# Designing a minibinder for a bacterial cyclic nucleotide-binding domain protein

The site on this bacterial cyclic nucleotide-binding domain-containing protein mixes oily side chains with charged groups and exposed backbone. A binder has to cover the nonpolar patches while supplying partners for the polar groups it strips of water. All structures and binding outcomes here come from a prediction model, and none has been measured.

Target sequence: MLLTSGKETYKAGDVIVKEDSHGAAVYVLSSGKVEISKMVQGKRIVLDILGPGEMFGEMSYLAPAPRSATATALEDTVLELLDKNFLDREFNQISSGFREIILNPVKKLRKANQRLLLSPRRSEERVRVKIRITFRTAHDFFRAYIGDLDSGGLFIKTTKSLPVDTVLDLEFNLPNTQKVIRTPGRVVWTRSQDMSTKKMPPGMGTEFVGMNPEDREVLKRYLSLLKSS

Starting 80-residue minibinder: MIEKKFTLLNYELTLRYVPENRNVELTIEDPKTGKTNDFMYYRSGDRFKRQVFSNDLDLSPLVKSIARSKAYAFILKHVL

Predicted structure:
């Protein structure tokens, strides 16, 4: 159980922790959303978005150093400030005791598999693959869904992934409805069979691109109902 | 492929990056039981998104936060 020593509230747009500043406060979100970002070569890159129950700020506490990233409230946000005595007790055995093992044993094998994954198309090809998915249950659909309510996609389990950046045509049903969604998608990541496990099967992550607004609203409502149940 | 391993308390953390696949995978394992939590970070425009693939361990928010911070450092060093 986490012990807290205070509450802080922030409005959308407020900077909670600024990168390169000093401080050791550790926070847990009670409500709202916090964006974690960093300036990289003059461009702000968002690394994560945190929700209720998630913690941040711990690394400057664990190893005193300037804040490594900026935390910004994306909406009205309530944070709990963690109790320092609790943190000291929990971190007593952790100190800077991470062991780092750098293993680069699979680079050569990865290149060979990458050639196999790229076999059917070059990035300049305009022939679109159509993938039709029939989900039997809402649970199966939800397990394949990736991303948030406003931007998302599908994980497609396959041993024959298309190259990253490939645009394809997706067709899938929403279980327990009569709705079939047809939308372009883009491959945003892949996992080859040699990198797969039982829990991390081979396949490709796709993101929807250009979904018509009516279908987007239907999908958004559908996903909201699944999360609330 | 670039792979880094960390020990955090009784857990083994493994971060893996394969540039051709554009994913960063994080596995948190309890070596006593073999149970894992498996996550992926992937880039979409100017942001990274986090996808959960397994969540068999009941990890404290602190362990999760440290693991996320290690993933951010790994992304900044090897991906960006």
């Amino acid at each position: 159980m986490l012990l807290t020593s205070g509450k802080e509230t922030y409005k959308a747009g407020d900077v909670i922790v600024k990168e390169d500043s000093h401080g050791a406060a550790v926070y847990v979100l009670s409500s709202g959303k916090v964006e974690i970002s960093k300036m990289v070569q003059g461009k702000r890159i968002v690394l994560d978005i945190l929700g209720p129950g998630e913690m941040f700020g711990e690394m400057s506490y664990l190893a005193p150093a300037p804040r490594s990233a900026t935390a910004t409230a994306l909406e009205d946000t309530v944070l709990e400030l963690l109790d320092k005595n609790f943190l000291d007790r929990e971190f007593n055995q952790i100190s800077s005791g991470f062991r780092e093992i750098i293993l680069n044993p699979v680079k050569k094998l990865r290149k060979a598999n990458q050639r196999l994954l790229l076999s059917p198309r070059r990035s300049e090809e305009r022939v679109r693959v159509k993938i039709r998915i029939t989900f039997r249950t809402a649970h199966d659909f939800f397990r394949a869904y990736i991303g948030d309510l406003d931007s998302g996609g599908l994980f497609i389990k396959t041993t024959k992934s298309l190259p990253v950046d490939t645009v394809l045509d997706l067709e899938f049903n929403l279980p327990n409805t009569q709705k079939v969604i047809r939308t372009p998608g883009r491959v945003v990541w892949t996992r080859s069979q040699d990198m797969s496990t039982k829990k991390m099967p081979p396949g490709m992550g796709t993101e929807f691109v250009g979904m018509n607004p009516e279908d987007r609203e239907v999908l958004k409502r559908y996903l909201s109902l699944l999360k609330s149940s | 492929m670039i792979e880094k391993k960390f020990t955090l308390l009784n857990y083994e953390l493994t971060l893996r990056y394969v540039p051709e696949n554009r994913n960063v995978e994080l596995t948190i394992e309890d070596p006593k039981t073999g149970k894992t939590n498996d996550f992926m970070y992937y880039r979409s425009g100017d942001r990274f998104k986090r996808q959960v693939f397994s969540n068999d361990l009941d990890l404290s928010p602190l362990v999760k936060s440290i693991a996320r911070s290690k993933a951010y450092a790994f992304i900044l060093k090897h991906v960006l």

The binder's strands run past target V46, W189 and M200, and its helix lies along target M55, E58 and L47. Mutations always refer to the binder, and target residues are labelled as such. Each design is built on and compared with the incumbent, the best design so far, which is initially the starting sequence.

## 1. N21E

N21E leaves computed binding about level and is not kept. Both residues at this loop position pair their backbone with target T190. Glutamate gives up another hydrogen bond to T190, but reaches target R191 and hydrogen-bonds to target S192. The trade appears to be even.

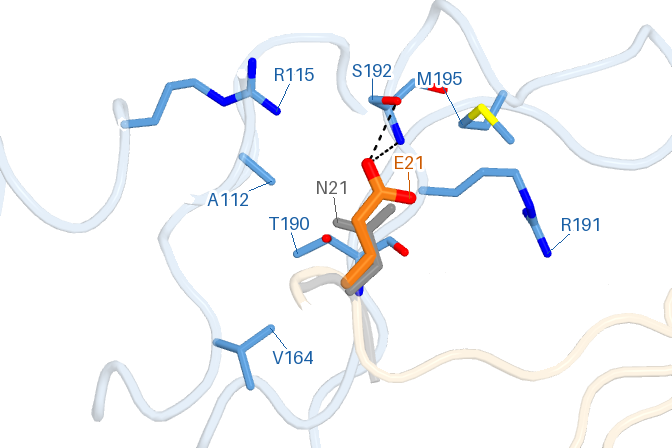
N21E beside target T190, R191 and S192, with the old side chain in gray, the new one in orange and target residues in blue. In every panel, a dashed line is a polar contact in that particular model; a bond that most other predictions lack is treated as absent in the text.

## 2. Q51Y + D56L + S65Y

Computed binding drops sharply with Q51Y + D56L + S65Y. Y51 reaches target F155 and W189 but loses the hydrogen bond to target G147, and L56 cannot keep the salt bridge to target K199. On the helix, Y65 gives up serine's hydrogen bonds to target E58 and the M55 backbone. The added nonpolar contact apparently fails to repay these polar losses.

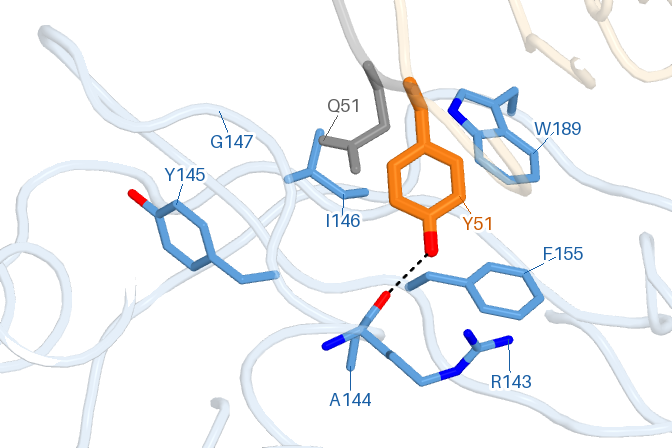
Q51Y with target R143, I146, G147, F155 and W189.

## 3. K4A

K4A is predicted to bind more tightly and becomes the incumbent. Lysine in the first strand lies against target E100 and I102 and forms a salt bridge with E100, while alanine makes no lasting contact. That salt bridge is evidently dispensable, though the contacts do not explain the gain.

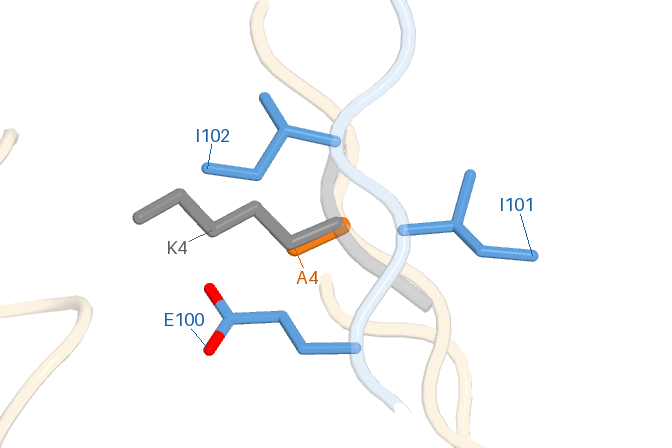
K4A near target E100, I101 and I102.

## 4. N10Q

N10Q is predicted to be harmless, but brings no gain and is set aside. Neither amide makes steady contact with the target from this loop, so an extra methylene has little to act on.

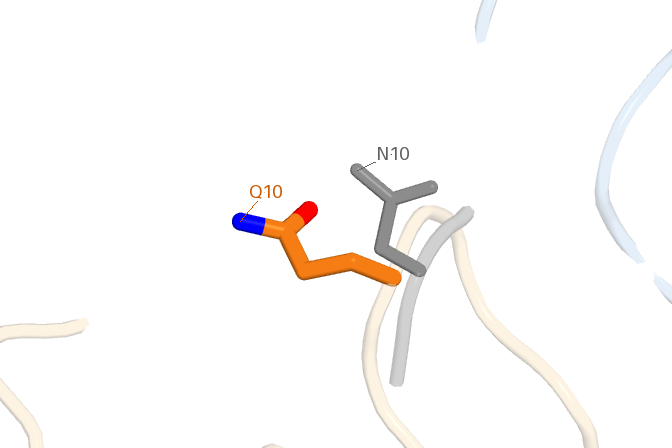
N10Q, with no target residue close enough to be drawn.

## 5. E20H + E25S + S69L

E20H + E25S + S69L underperforms badly in silico. Position 20 only grazes the target either way. Serine at strand position 25 loses the salt bridge to target R191 and most of the contact with target M200. L69 touches target E58 and M59 but cannot hydrogen-bond to E58 as serine does. Either polar loss could account for the drop.

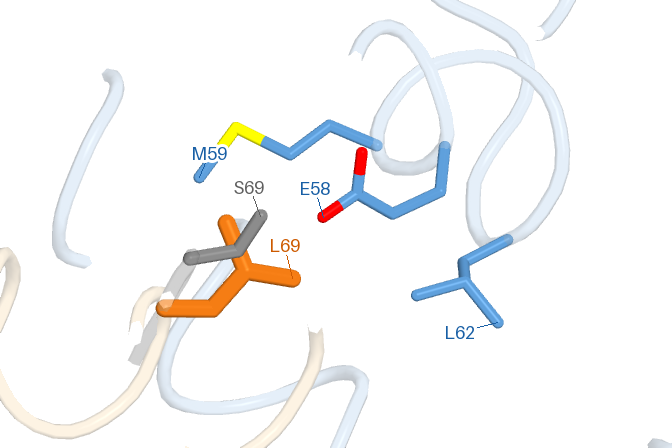
S69L against target E58, M59 and L62.

## 6. E20D + L62F + I66F

E20D + L62F + I66F is predicted to bind far more weakly. In the incumbent, binder L62 rests on target M55 and E58, and I66 on target L62. The variant adopts a different pose in which none of the mutated residues holds a steady contact. The aromatic rings may be too bulky for this face of the helix.

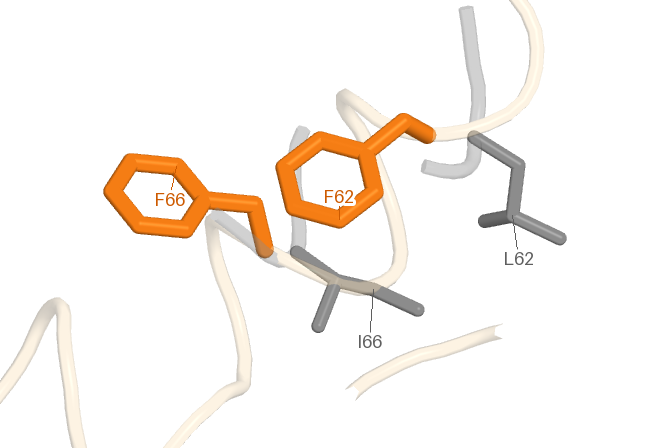
L62F and I66F, with the old binder laid onto the new pose and no target residue near enough to draw.

## 7. T7E

With T7E, computed binding hardly moves, and the incumbent stays. Threonine in the first strand only brushes target G97, and glutamate brushes target G97 and I101. The new charge finds no partner, which fits the lack of effect.

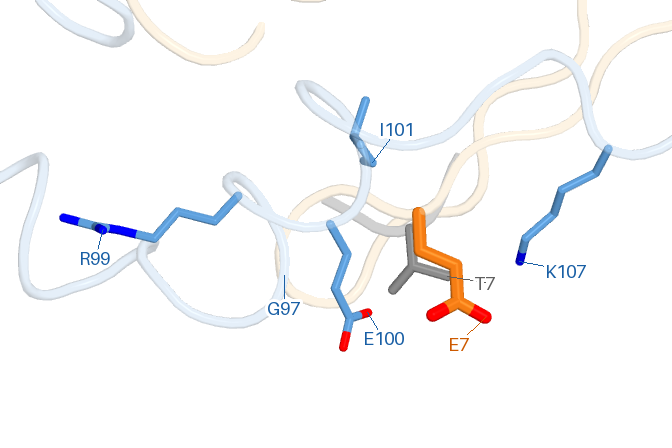
T7E near target G97, R99 and I101.

## 8. F48Y + R50L + L76F

F48Y + R50L + L76F is predicted to be very harmful. Y48 keeps phenylalanine's contacts with target I45, V46 and L47, and F76 stays on target K38 and L47. Leucine at strand position 50, however, forfeits arginine's salt bridges to target D48 and E54, making it the likeliest cause. Binder N21 also loses its original contacts with target T190.

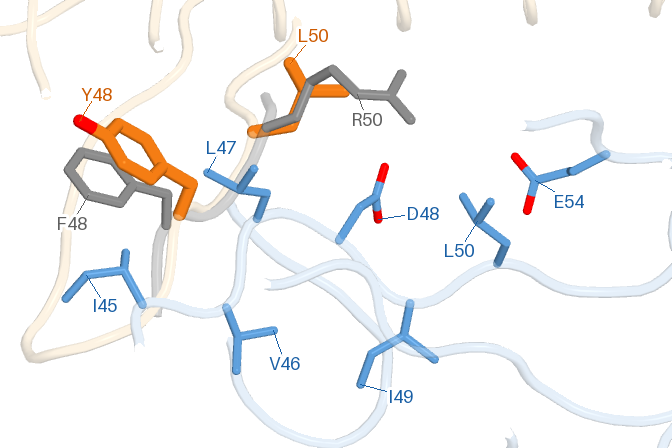
F48Y and R50L along target I45 to L50 and E54.

## 9. M40E + L62P + S65R

Computed binding falls steeply for M40E + L62P + S65R. E40 gains a salt bridge to target R191, and R65 gains salt bridges to target D48 and E58 in place of serine's hydrogen bonds. P62 keeps target M55 but leaves E58. Proline lacks a backbone NH and may distort the helix, and the new charge pairs do not rescue the combination.

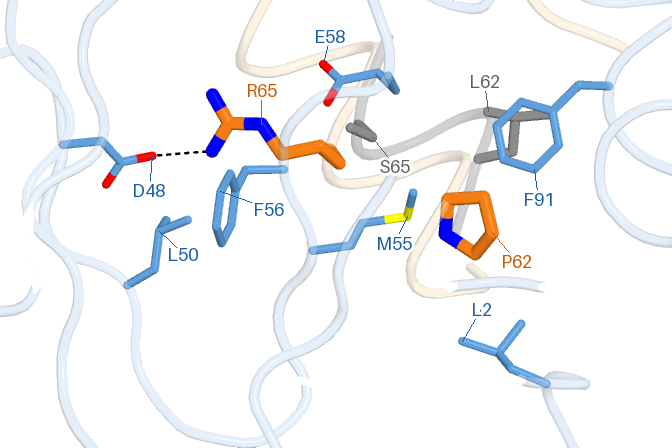
S65R and L62P with target D48, M55, E58 and F91.

## 10. E3K + E20R + N23E

E3K + E20R + N23E underperforms in silico. K3 picks up target L103, and position 20 remains marginal. In the third strand, E23 forms a salt bridge with target R191 but abandons asparagine's contact with target W189 and its hydrogen bond to the target T190 backbone. The neutral amide may suit this strand edge better.

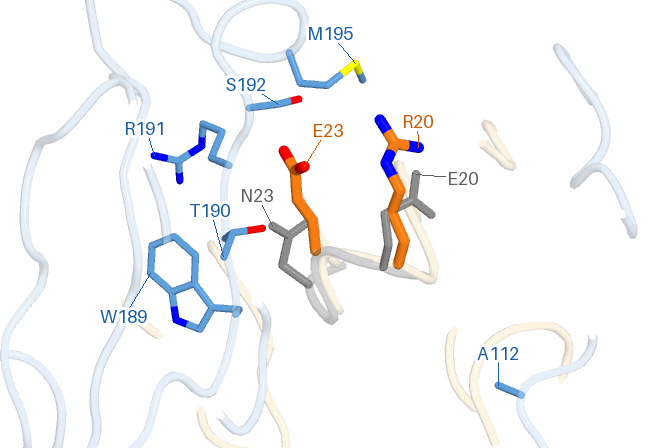
N23E and E20R near target W189, T190, R191 and S192.

## 11. I2L + S69E + L76H

Weaker binding is predicted for I2L + S69E + L76H. Position 2 stays at the fringe of the interface. E69 replaces a hydrogen bond to target E58 with a negative charge close to that same carboxylate, while the more polar H76 keeps target K38 but loses target L47. Repulsion and poorer nonpolar cover are both plausible costs.

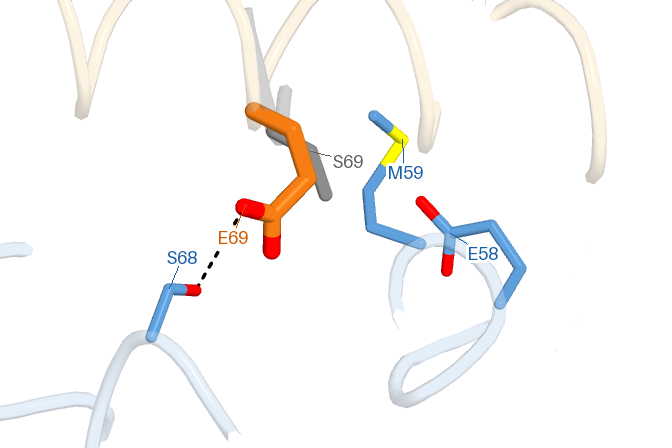
S69E beside target E58, M59 and S68.

## 12. L62Q + I66V + I75L

L62Q + I66V + I75L underperforms by a wide margin in silico. The model cannot place this variant with confidence, so its contacts are unknown. In the incumbent, I75 hardly reaches target L47, whereas binder L62 and I66 cover target M55 and L62. Making one polar and the other shorter may loosen the helix's hold.

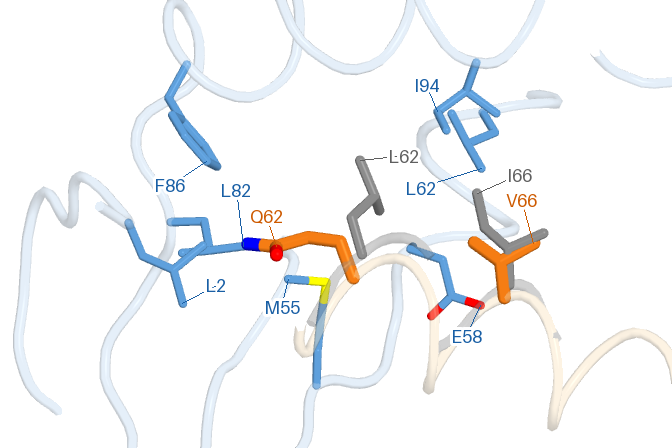
L62Q and I66V near target M55, E58 and L62, with the variant laid onto the earlier design's pose.

## 13. R50Y

R50Y lowers computed binding. Arginine forms salt bridges with target D48 and E54 and a hydrogen bond to the target I49 backbone, while tyrosine only grazes D48. This single mutation isolates position 50 and, in line with design 8, suggests that the acidic patch needs a positive partner.

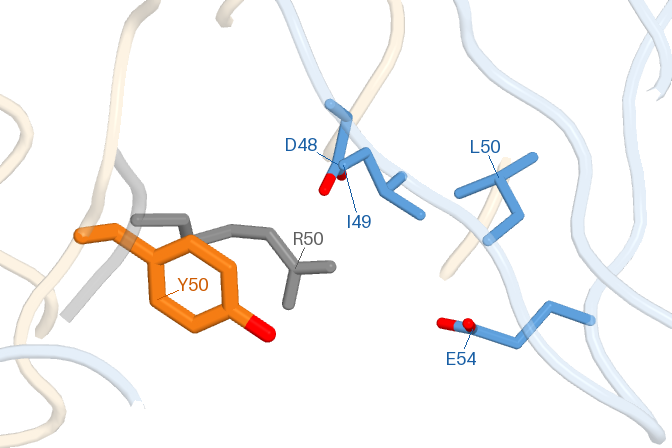
R50Y facing target D48, I49, L50 and E54.

## 14. I2V + N21E + F53W

I2V + N21E + F53W outperforms in silico and takes over as the incumbent. V2 has no steady contact, and E21 engages target S192 as in design 1. Tryptophan at strand position 53 keeps phenylalanine's contacts with target W189 and M200 and extends to target F155, R191 and P201. Since N21E alone is neutral on the starting design, the larger ring is the likeliest contributor, although it is not tested alone.

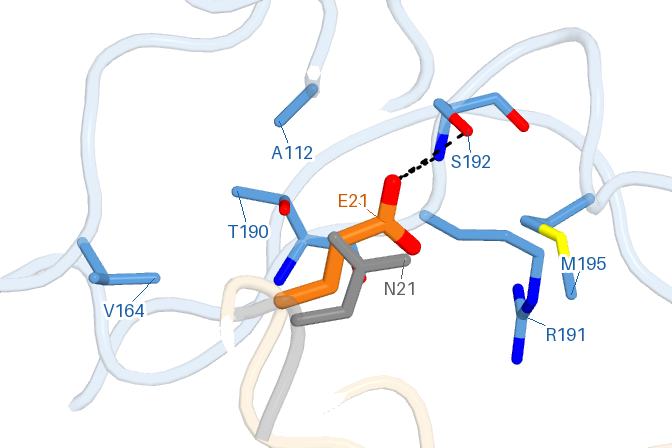
N21E with target V164, T190, R191, S192 and M195.

## 15. P61L

P61L makes no clear difference to computed binding and is not carried forward. Leucine at this helix position keeps proline's contact with target L2 and adds target V28. Meanwhile binder L62 loses target M55, which may cancel any benefit.

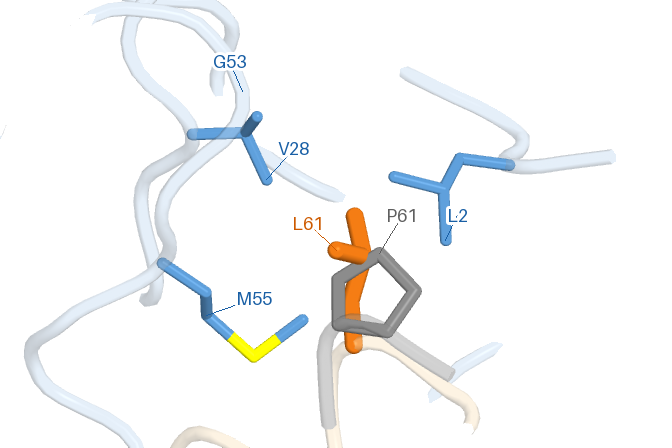
P61L near target L2, V28, G53 and M55.

## 16. M40W + S44N + L62V

Computed binding goes down with M40W + S44N + L62V. W40 spreads from target W189 onto R191 and M200, and N44 keeps the hydrogen bond to target E207 while adding one to target R186. V62 trades target E58 for F91, and binder W53 loses target P201. The tryptophans may crowd each other, or β-branched valine may suit the helix poorly; the contacts do not settle it.

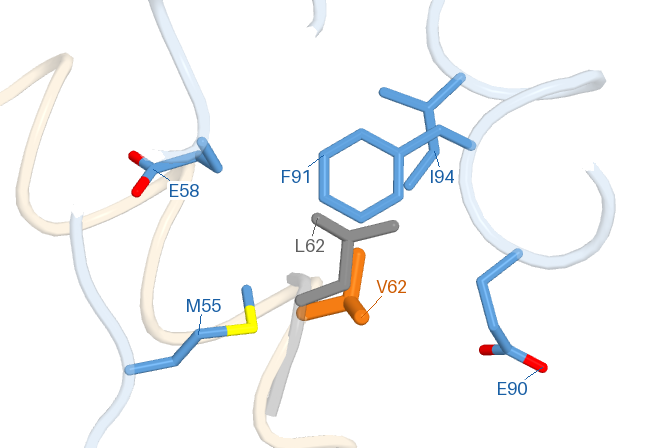
L62V among target M55, E58, E90, F91 and I94.

## 17. Q51E + K70L + V79A

Q51E + K70L + V79A is predicted to be helpful and becomes the incumbent. E51 stays on target I146 and hydrogen-bonds to the target G147 backbone, while position 79 makes no steady contact before or after. On the helix, L70 exchanges lysine's contact with target F98 for target P105, V106 and L109. Leucine on this nonpolar patch is a plausible source of the gain, though its share is not isolated. Binder K5, F6 and L9 lose some earlier contacts.

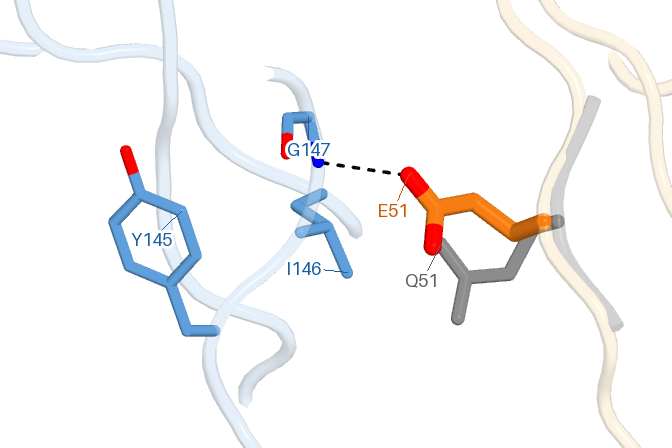
Q51E beside target Y145, I146 and G147.

## The final design

Design 17 is the best overall and is predicted to bind far more tightly than the start, with a confidently modelled interface. It carries I2V + K4A + N21E + Q51E + F53W + K70L + V79A.

Final sequence: MVEAKFTLLNYELTLRYVPEERNVELTIEDPKTGKTNDFMYYRSGDRFKREVWSNDLDLSPLVKSIARSLAYAFILKHAL

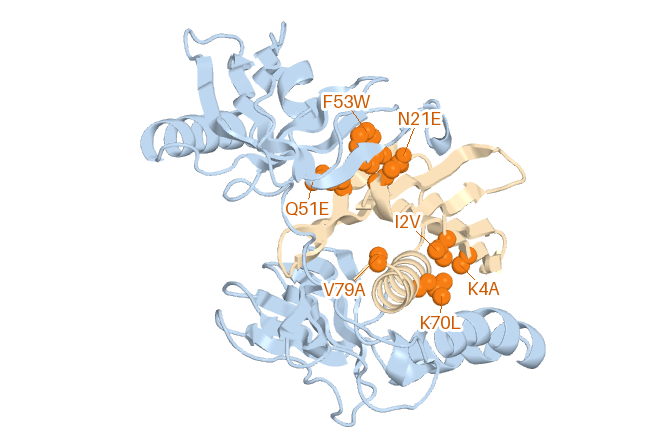
The final complex, with the target in pale blue, the binder in pale orange and side chains that differ from the start as orange spheres.

## What the target wants

The predictions favor arginine at binder position 50, facing target D48 and E54, and alanine over lysine at position 4. These preferences rest on single mutations.

Evidence from combined mutations is less direct. It favors tryptophan at binder position 53, near target W189 and M200, and leucine at 70, against target P105, V106 and L109. On the helix it supports keeping L62, I66 and L76 for nonpolar packing, with small serines at 65 and 69 to hydrogen-bond to target E58. Binder N23, E25 and D56 are worth retaining as partners for target T190, R191 and K199, respectively. Binder positions 7, 10, 21 and 61 tolerate the substitutions tried.

The predictions argue against replacing established polar partners with hydrophobic side chains, putting an acid at binder position 69 next to target E58, or changing binder L62, since every combination that alters it underperforms. Added salt bridges or bulk are no guarantee of tighter predicted binding.